Scientist: The target is a YcnI-like domain-containing protein from Alphaproteobacteria, possibly just one domain of it. The site spans strands bearing charged and hydrophobic side chains, along with proline-rich loops.

The target sequence is: MDLLRPIAFALATFTAGATQAHVSIQPTTAAPGAYQVLRFGVGHGCSGDATTAVTIRIPPGTLAARPQPKPGWTLEVDREGDVVRAIRWRGGPLPADQFEEFVMLVHLPERAGPLAFPALQTCGARDTLWGEPTPPGGPRPRQPAPVVTLIPAPPPEGGHDHH

The starting minibinder, 90 residues long, is: SLAEFLREELEREKRAERENAGKSPEEIRALAREAIREFRARMRERGFDPDDPYLAAMIEAGELAALAGRAFDRSFRSVVEMLEWMLERL

A model of the two together, with the target as the first chain:
Amino acid sequence: MDLLRPIAFALATFTAGATQAHVSIQPTTAAPGAYQVLRFGVGHGCSGDATTAVTIRIPPGTLAARPQPKPGWTLEVDREGDVVRAIRWRGGPLPADQFEEFVMLVHLPERAGPLAFPALQTCGARDTLWGEPTPPGGPRPRQPAPVVTLIPAPPPEGGHDHH
Amino acid sequence: SLAEFLREELEREKRAERENAGKSPEEIRALAREAIREFRARMRERGFDPDDPYLAAMIEAGELAALAGRAFDRSFRSVVEMLEWMLERL
């Protein structure tokens, strides 16, 4: 009677985070109060499923947000009065092995510091929330929110500058 | 602590959700927006800065978590789901 066949493979628990790309943002820095084009990049699906929607939360204090139209995608805008609270592109699909940018023009707030734009990536019936804030001095979370750091422009150079 | 505050707020919003049962989705969305404004005010009164970049990002992500799997016109009305998400991330 050979009973040395133990052997439960507890290999079903993998770090799903290791296989998912972030929703990226460019640029990662901008001037307070600027009119800035923000580009939200999606380079992976949800565990191999195609992306069918991207939703961006517009943080309070953002003075305006205007989404760029994208062929093959329907725009949805959640407003409270004149304030844009969120923007969604729905459609595609974006195949899991392809890349796309979702773009908006924003009027950034005047205050300096980090400004998070949480992103919800929808792949059919599944969502991935890119919304975890990074604690100051702490480790990068598994599903971080896109962040633009608002840095005051340096003062203008004094006098004439001969190049 | 922030967790104690959020649990108190969760209980408040569960009561409000029961009181608002049967209202239209549009009414519930408007009430949820007001509830979030009041929540931020109470957060300040309790000594937590809702404009701190870390807390602001958490609140905004929580609002978006309540969107998951829902039509846009209903997504920002579930303050209970927002608070549940925030508590799980502490």

Colleague: Every structure and every effect on binding here comes from computed predictions, with nothing measured.

Scientist: In the first round, which way do the binder mutations Pro53 to Asn and Glu63 to Ile shift affinity?

Colleague: Neither way; predicted affinity is about unchanged, so the start remains the incumbent. In helix 3, Asn53 keeps proline's contact with target Pro114 and adds a hydrogen bond to target Arg111. Ile63 rests against target Arg57 but gives up salt bridges to it and target Arg85, while binder Glu60 gains one to Arg57. The gains and losses may cancel.

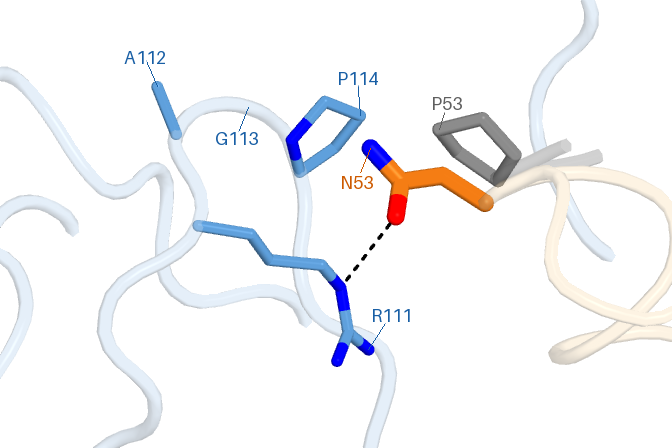
Pro53 to Asn, with the old side chain gray, the new one orange, and target residues Arg111 through Pro114 blue. Only one of the repeated predictions is pictured each time, with dashes for its possible hydrogen bonds; the discussion ignores those that don't recur across predictions.

Scientist: Does Glu60 to Ala strengthen binding?

Colleague: Yes, predicted binding strengthens, making this the incumbent. The helix 3 glutamate lies against target Arg57, Pro59, Pro60 and Pro118, whereas alanine touches only Pro118. A small nonpolar group probably suits those prolines better than a charge does. Binder Asp51 and Trp85 also gain contacts.

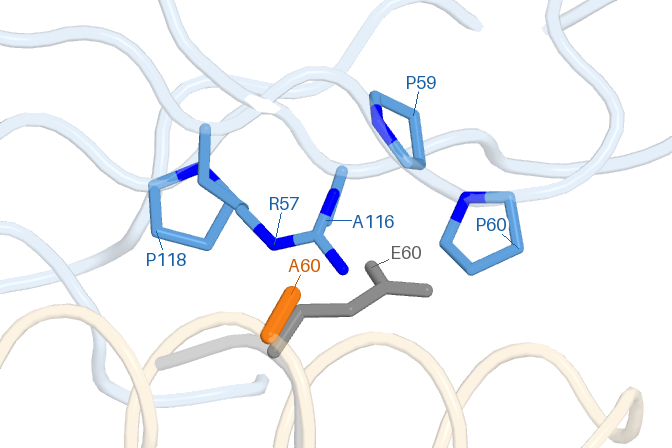
Glu60 to Ala, with target Arg57, Pro59, Pro60 and Pro118.

Scientist: Can I order Asp51 to Leu without worrying about losing binding?

Colleague: No, binding is expected to drop sharply. This loop aspartate makes a backbone hydrogen bond to target Arg111. Leucine finds no lasting contact, the binder shifts, and its Arg33 loses a salt bridge to target Asp78. Aspartate may help shape the loop.

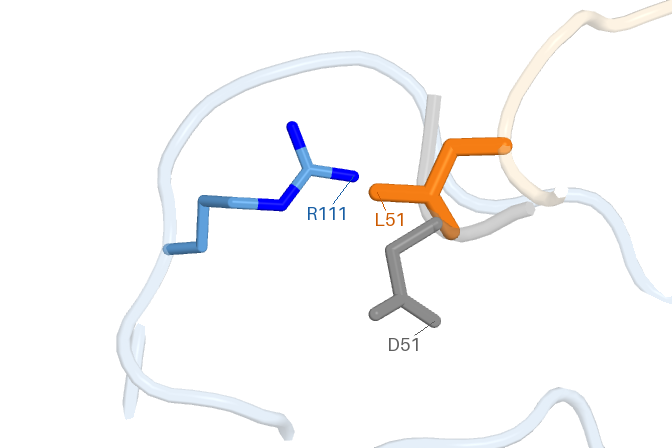
Asp51 to Leu, with target Arg111.

Scientist: Predict how Arg33 to Tyr with Arg89 to Gln shifts affinity.

Colleague: Upward; modelled affinity rises, and both join the incumbent. In helix 2, Arg33 pairs with target Asp78 but sits near the like charge of target Arg85. Tyrosine hydrogen-bonds to Asp78 and lies against target Glu80 and Arg85, plausibly relieving repulsion. In helix 4, Gln89 trades a salt bridge with target Glu132 for a glancing touch. Neither mutation can be credited separately.

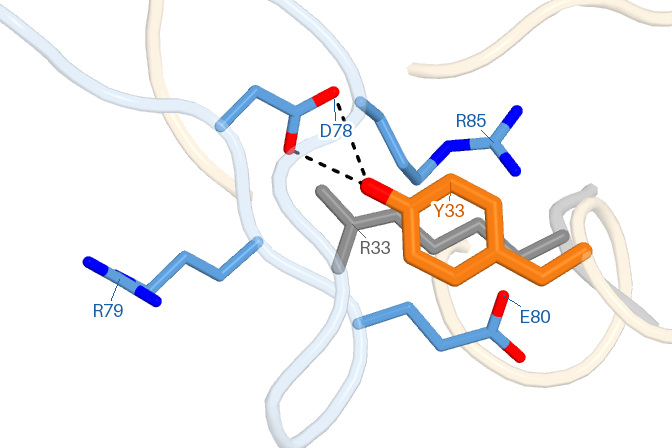
Arg33 to Tyr, with target Asp78, Arg79, Glu80 and Arg85.

Scientist: Does Ala61 to Arg make binding stronger?

Colleague: No, predicted binding is far weaker. This helix 3 alanine nestles against target Pro118 and Gly131. With arginine, the binder cannot be placed reliably, which suggests there is no room for a long, charged side chain.

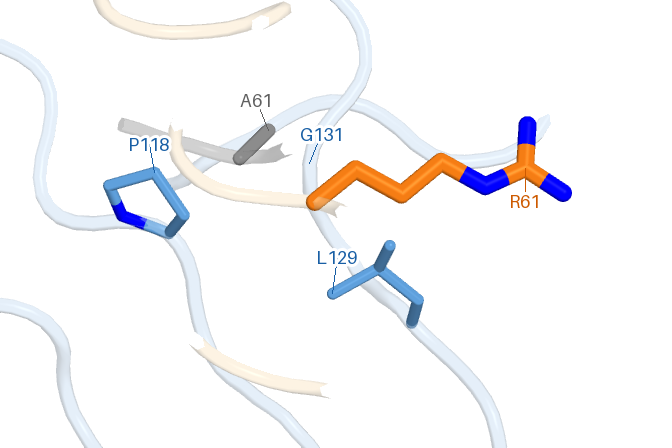
Ala61 to Arg, with target Pro118, Leu129 and Gly131.

Scientist: Is Arg37 to Met safe to order?

Colleague: No, binding is expected to drop. Neutral methionine cannot replace the salt bridge from helix 2 to target Glu80, and binder Tyr33 also loses its hydrogen bond to target Asp78. This acidic patch seems to reward a positive partner at position 37.

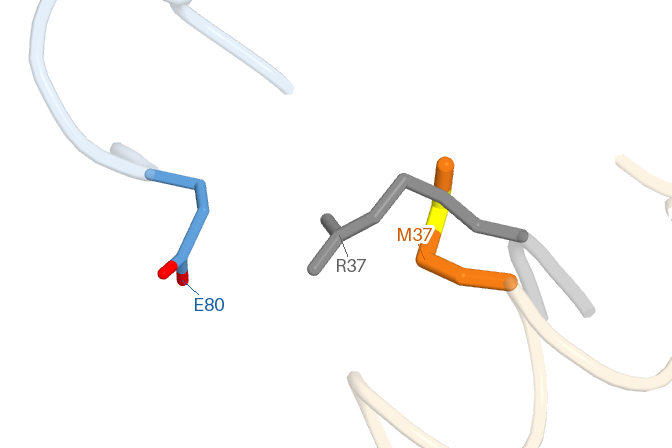
Arg37 to Met, with target Glu80.

Scientist: Which way does Arg70 to Trp move affinity?

Colleague: Steeply downward, in the prediction. Both the old and the new loop residue only graze target Arg88, so the contacts don't explain the loss.

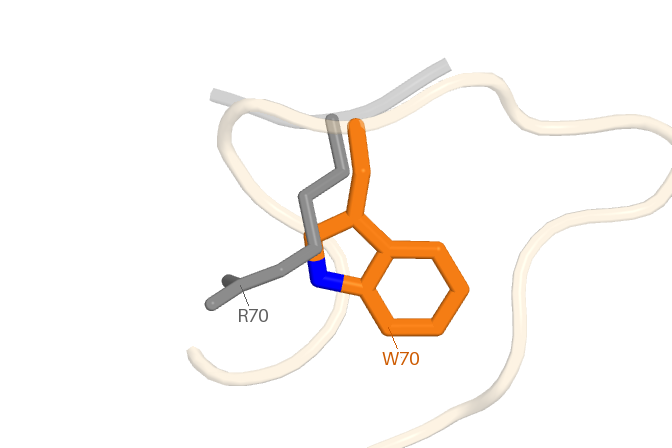
Arg70 to Trp, with no target residue near enough to draw.

Scientist: Does Tyr54 to Asp strengthen binding?

Colleague: No, computed binding is much weaker. This helix 3 tyrosine lies along the target loop from Pro133 to Pro136, and the aspartate variant has no trustworthy placement. Aromatic rings stack well on prolines, and a short carboxylate probably cannot substitute.

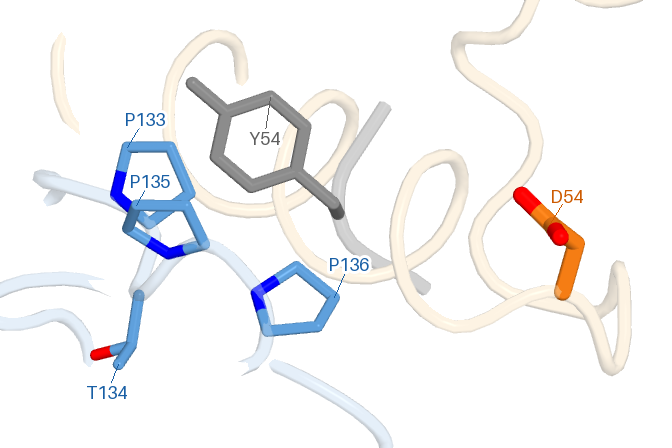
Tyr54 to Asp, laid onto the earlier design's pose, with target Pro133 through Pro136.

Scientist: Can I order Ala57 to Glu with Ala71 to Gly and keep binding?

Colleague: No, expect binding to drop. In helix 3, Glu57 turns alanine's faint contacts with target Ala116 and Pro133 into closer packing, while loop position 71 skims target Arg88 either way. Binder Gln89 also reaches Pro133. These added contacts don't account for the decline, and either mutation could be responsible.

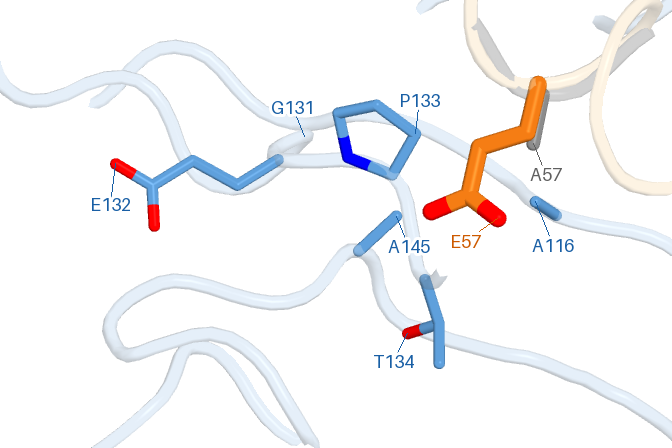
Ala57 to Glu, with target residues including Ala116, Pro133 and Ala145.

Scientist: Where do Ile28 to Leu and Phe76 to Ser take affinity?

Colleague: Predicted affinity stays about level, and the incumbent stands. Neither position 28 in helix 2 nor position 76 in a loop holds a contact with the target before or after, which may explain the tolerance.

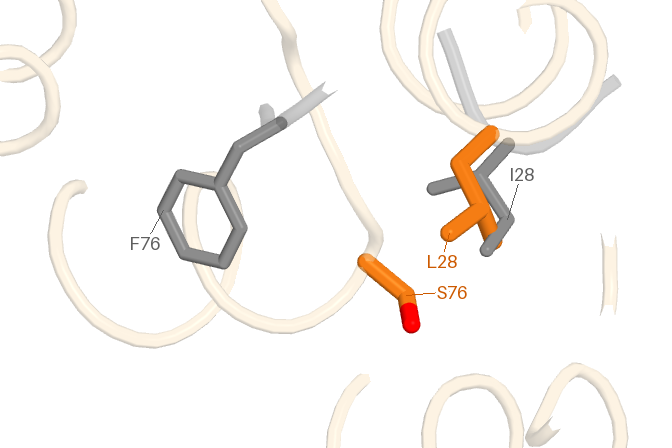
Ile28 to Leu and Phe76 to Ser, with no target residue near enough to draw.

Scientist: Do Ala57 to Gly and Glu63 to Met strengthen binding?

Colleague: No, modelled binding weakens greatly. Met63 touches target Arg57 but forfeits the salt bridges to it and target Arg85. Gly57 loses light contact with target Gly131 and Pro133, and binder Tyr54 and Ala68 lose packing too. Losing those bridges is tolerated in the first round, so perhaps glycine loosens helix 3, or the binder misses Glu60 as a backup.

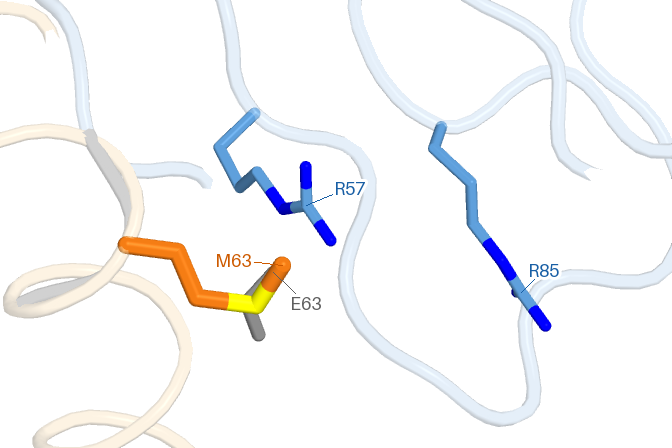
Glu63 to Met, with target Arg57 and Arg85.

Scientist: Could I order Glu13 to Gln with Ala57 to Glu without risking binding?

Colleague: No, predicted binding falls. Position 13, in helix 1, stays off the interface. Glu57 meets target Pro133 and hydrogen-bonds to the backbone of target Thr134, but binder Glu63 loses its bridge to target Arg85, which may outweigh that gain.

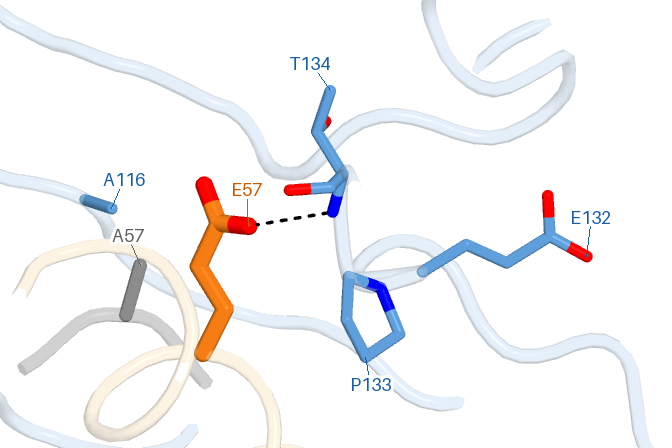
Ala57 to Glu, with target Ala116, Glu132, Pro133 and Thr134.

Scientist: Predict the direction for Ile36 to Lys, Asp51 to Glu, Ala65 to Gln and Ala68 to Ile together.

Colleague: Downward; computed affinity drops a long way. Glu51 forms a salt bridge with target Arg111, Gln65 presses on target Leu129, and Ile68 keeps the loop's contacts with target Leu120 and Asp127. However, Lys36 loses a faint touch on target Arg85, the binder shifts, and its Arg77 parts from target Asp78. Added bulk may displace the binder, though no single mutation can be blamed.

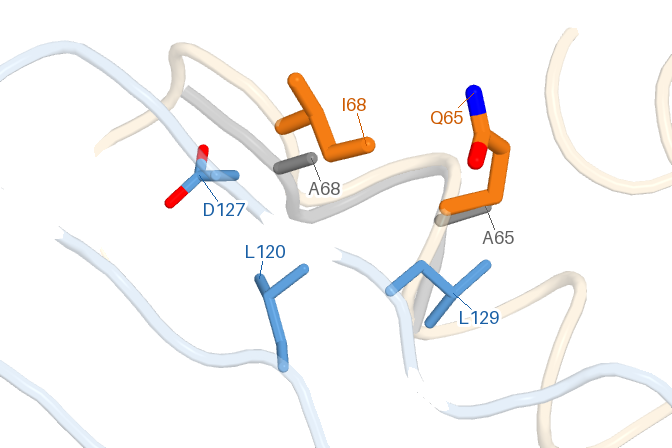
Ala68 to Ile and Ala65 to Gln, with target Leu120, Asp127 and Leu129.

Scientist: Does Arg77 to Leu improve binding?

Colleague: No, predicted binding gets weaker. Leucine removes the salt bridge from helix 4 to target Asp78, and binder Phe72 loses contact with target Glu76, Val77 and Asp78. The bridge may help seat the neighbouring binder loop.

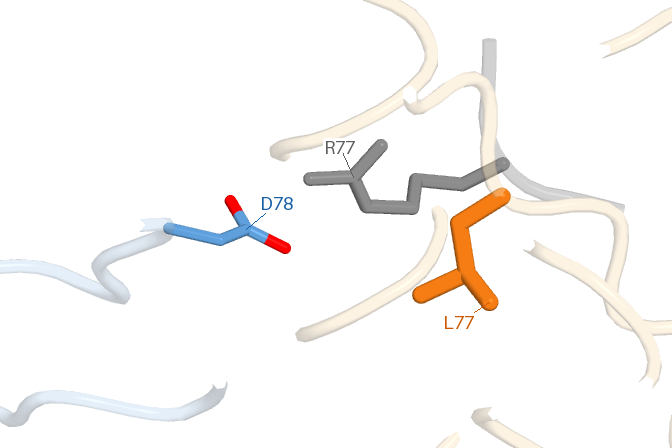
Arg77 to Leu, with target Asp78.

Scientist: Can I order Ala57 to Glu, Ala71 to Gly, Arg74 to Tyr and Phe76 to Ser without losing binding?

Colleague: Yes, binding is predicted to improve, and all four join the incumbent. Loop residue Arg74 has no lasting contact, whereas Tyr74 lies against target Asp78 and hydrogen-bonds to it, as binder Arg29 and Arg77 lose their bridges there. Glu57 contacts target Ala116 and Ala145, Gly71 still grazes target Arg88, and Ser76 stays clear. Since the other three mutations appear in losing or neutral rounds, Tyr74 is a plausible contributor, but it is never tried alone.

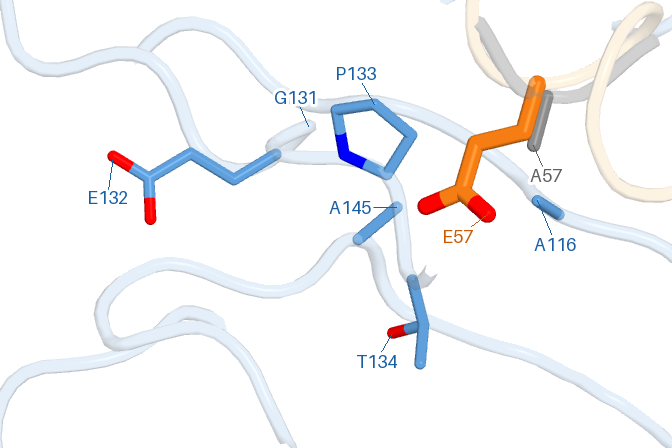
Ala57 to Glu, with target residues including Ala116 and Ala145.

Scientist: Which design is best overall?

Colleague: That incumbent, predicted to bind far better than the start and with a confidently modelled interface. It carries Tyr33, Glu57, Ala60, Gly71, Tyr74, Ser76 and Gln89.

Its sequence is: SLAEFLREELEREKRAERENAGKSPEEIRALAYEAIREFRARMRERGFDPDDPYLAEMIAAGELAALAGRGFDYSSRSVVEMLEWMLEQL

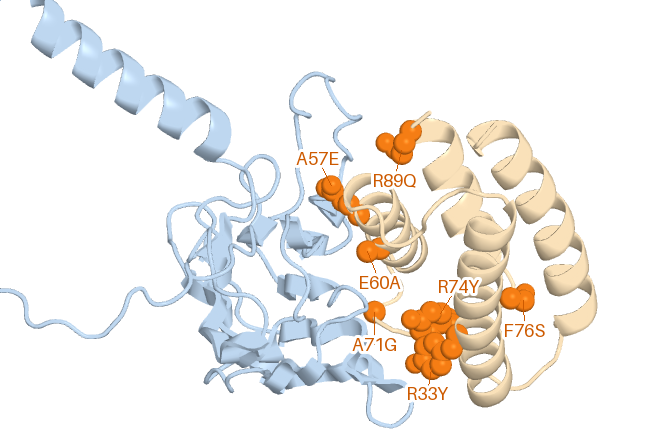
The final complex, with the target pale blue, the binder pale orange, and side chains that differ from the start as orange spheres.

Scientist: What does this target want from a binder?

Colleague: The predictions favor a helix 3 with small residues at 60 and 61 against target Pro118, and an aromatic at 54 along the target's Pro133 loop. Binder Leu64, Phe72 and Trp85 supply hydrophobic packing on the strands, although no round varies them.

At the charged patch, they favor binder Arg37 opposite target Glu80, and designs with hydrogen-bonding tyrosines at 33 and 74 beside target Asp78. Binder Glu63, facing target Arg57 and Arg85, looks worth keeping, with less certainty.

They disfavor arginine at 61, aspartate at 54, and the hydrophobic replacements tried for binder Arg37, Asp51, Arg70 and Arg77. Extra contacts alone are a poor guide: binder Glu57 adds packing every time, yet only one of its combinations improves predicted binding.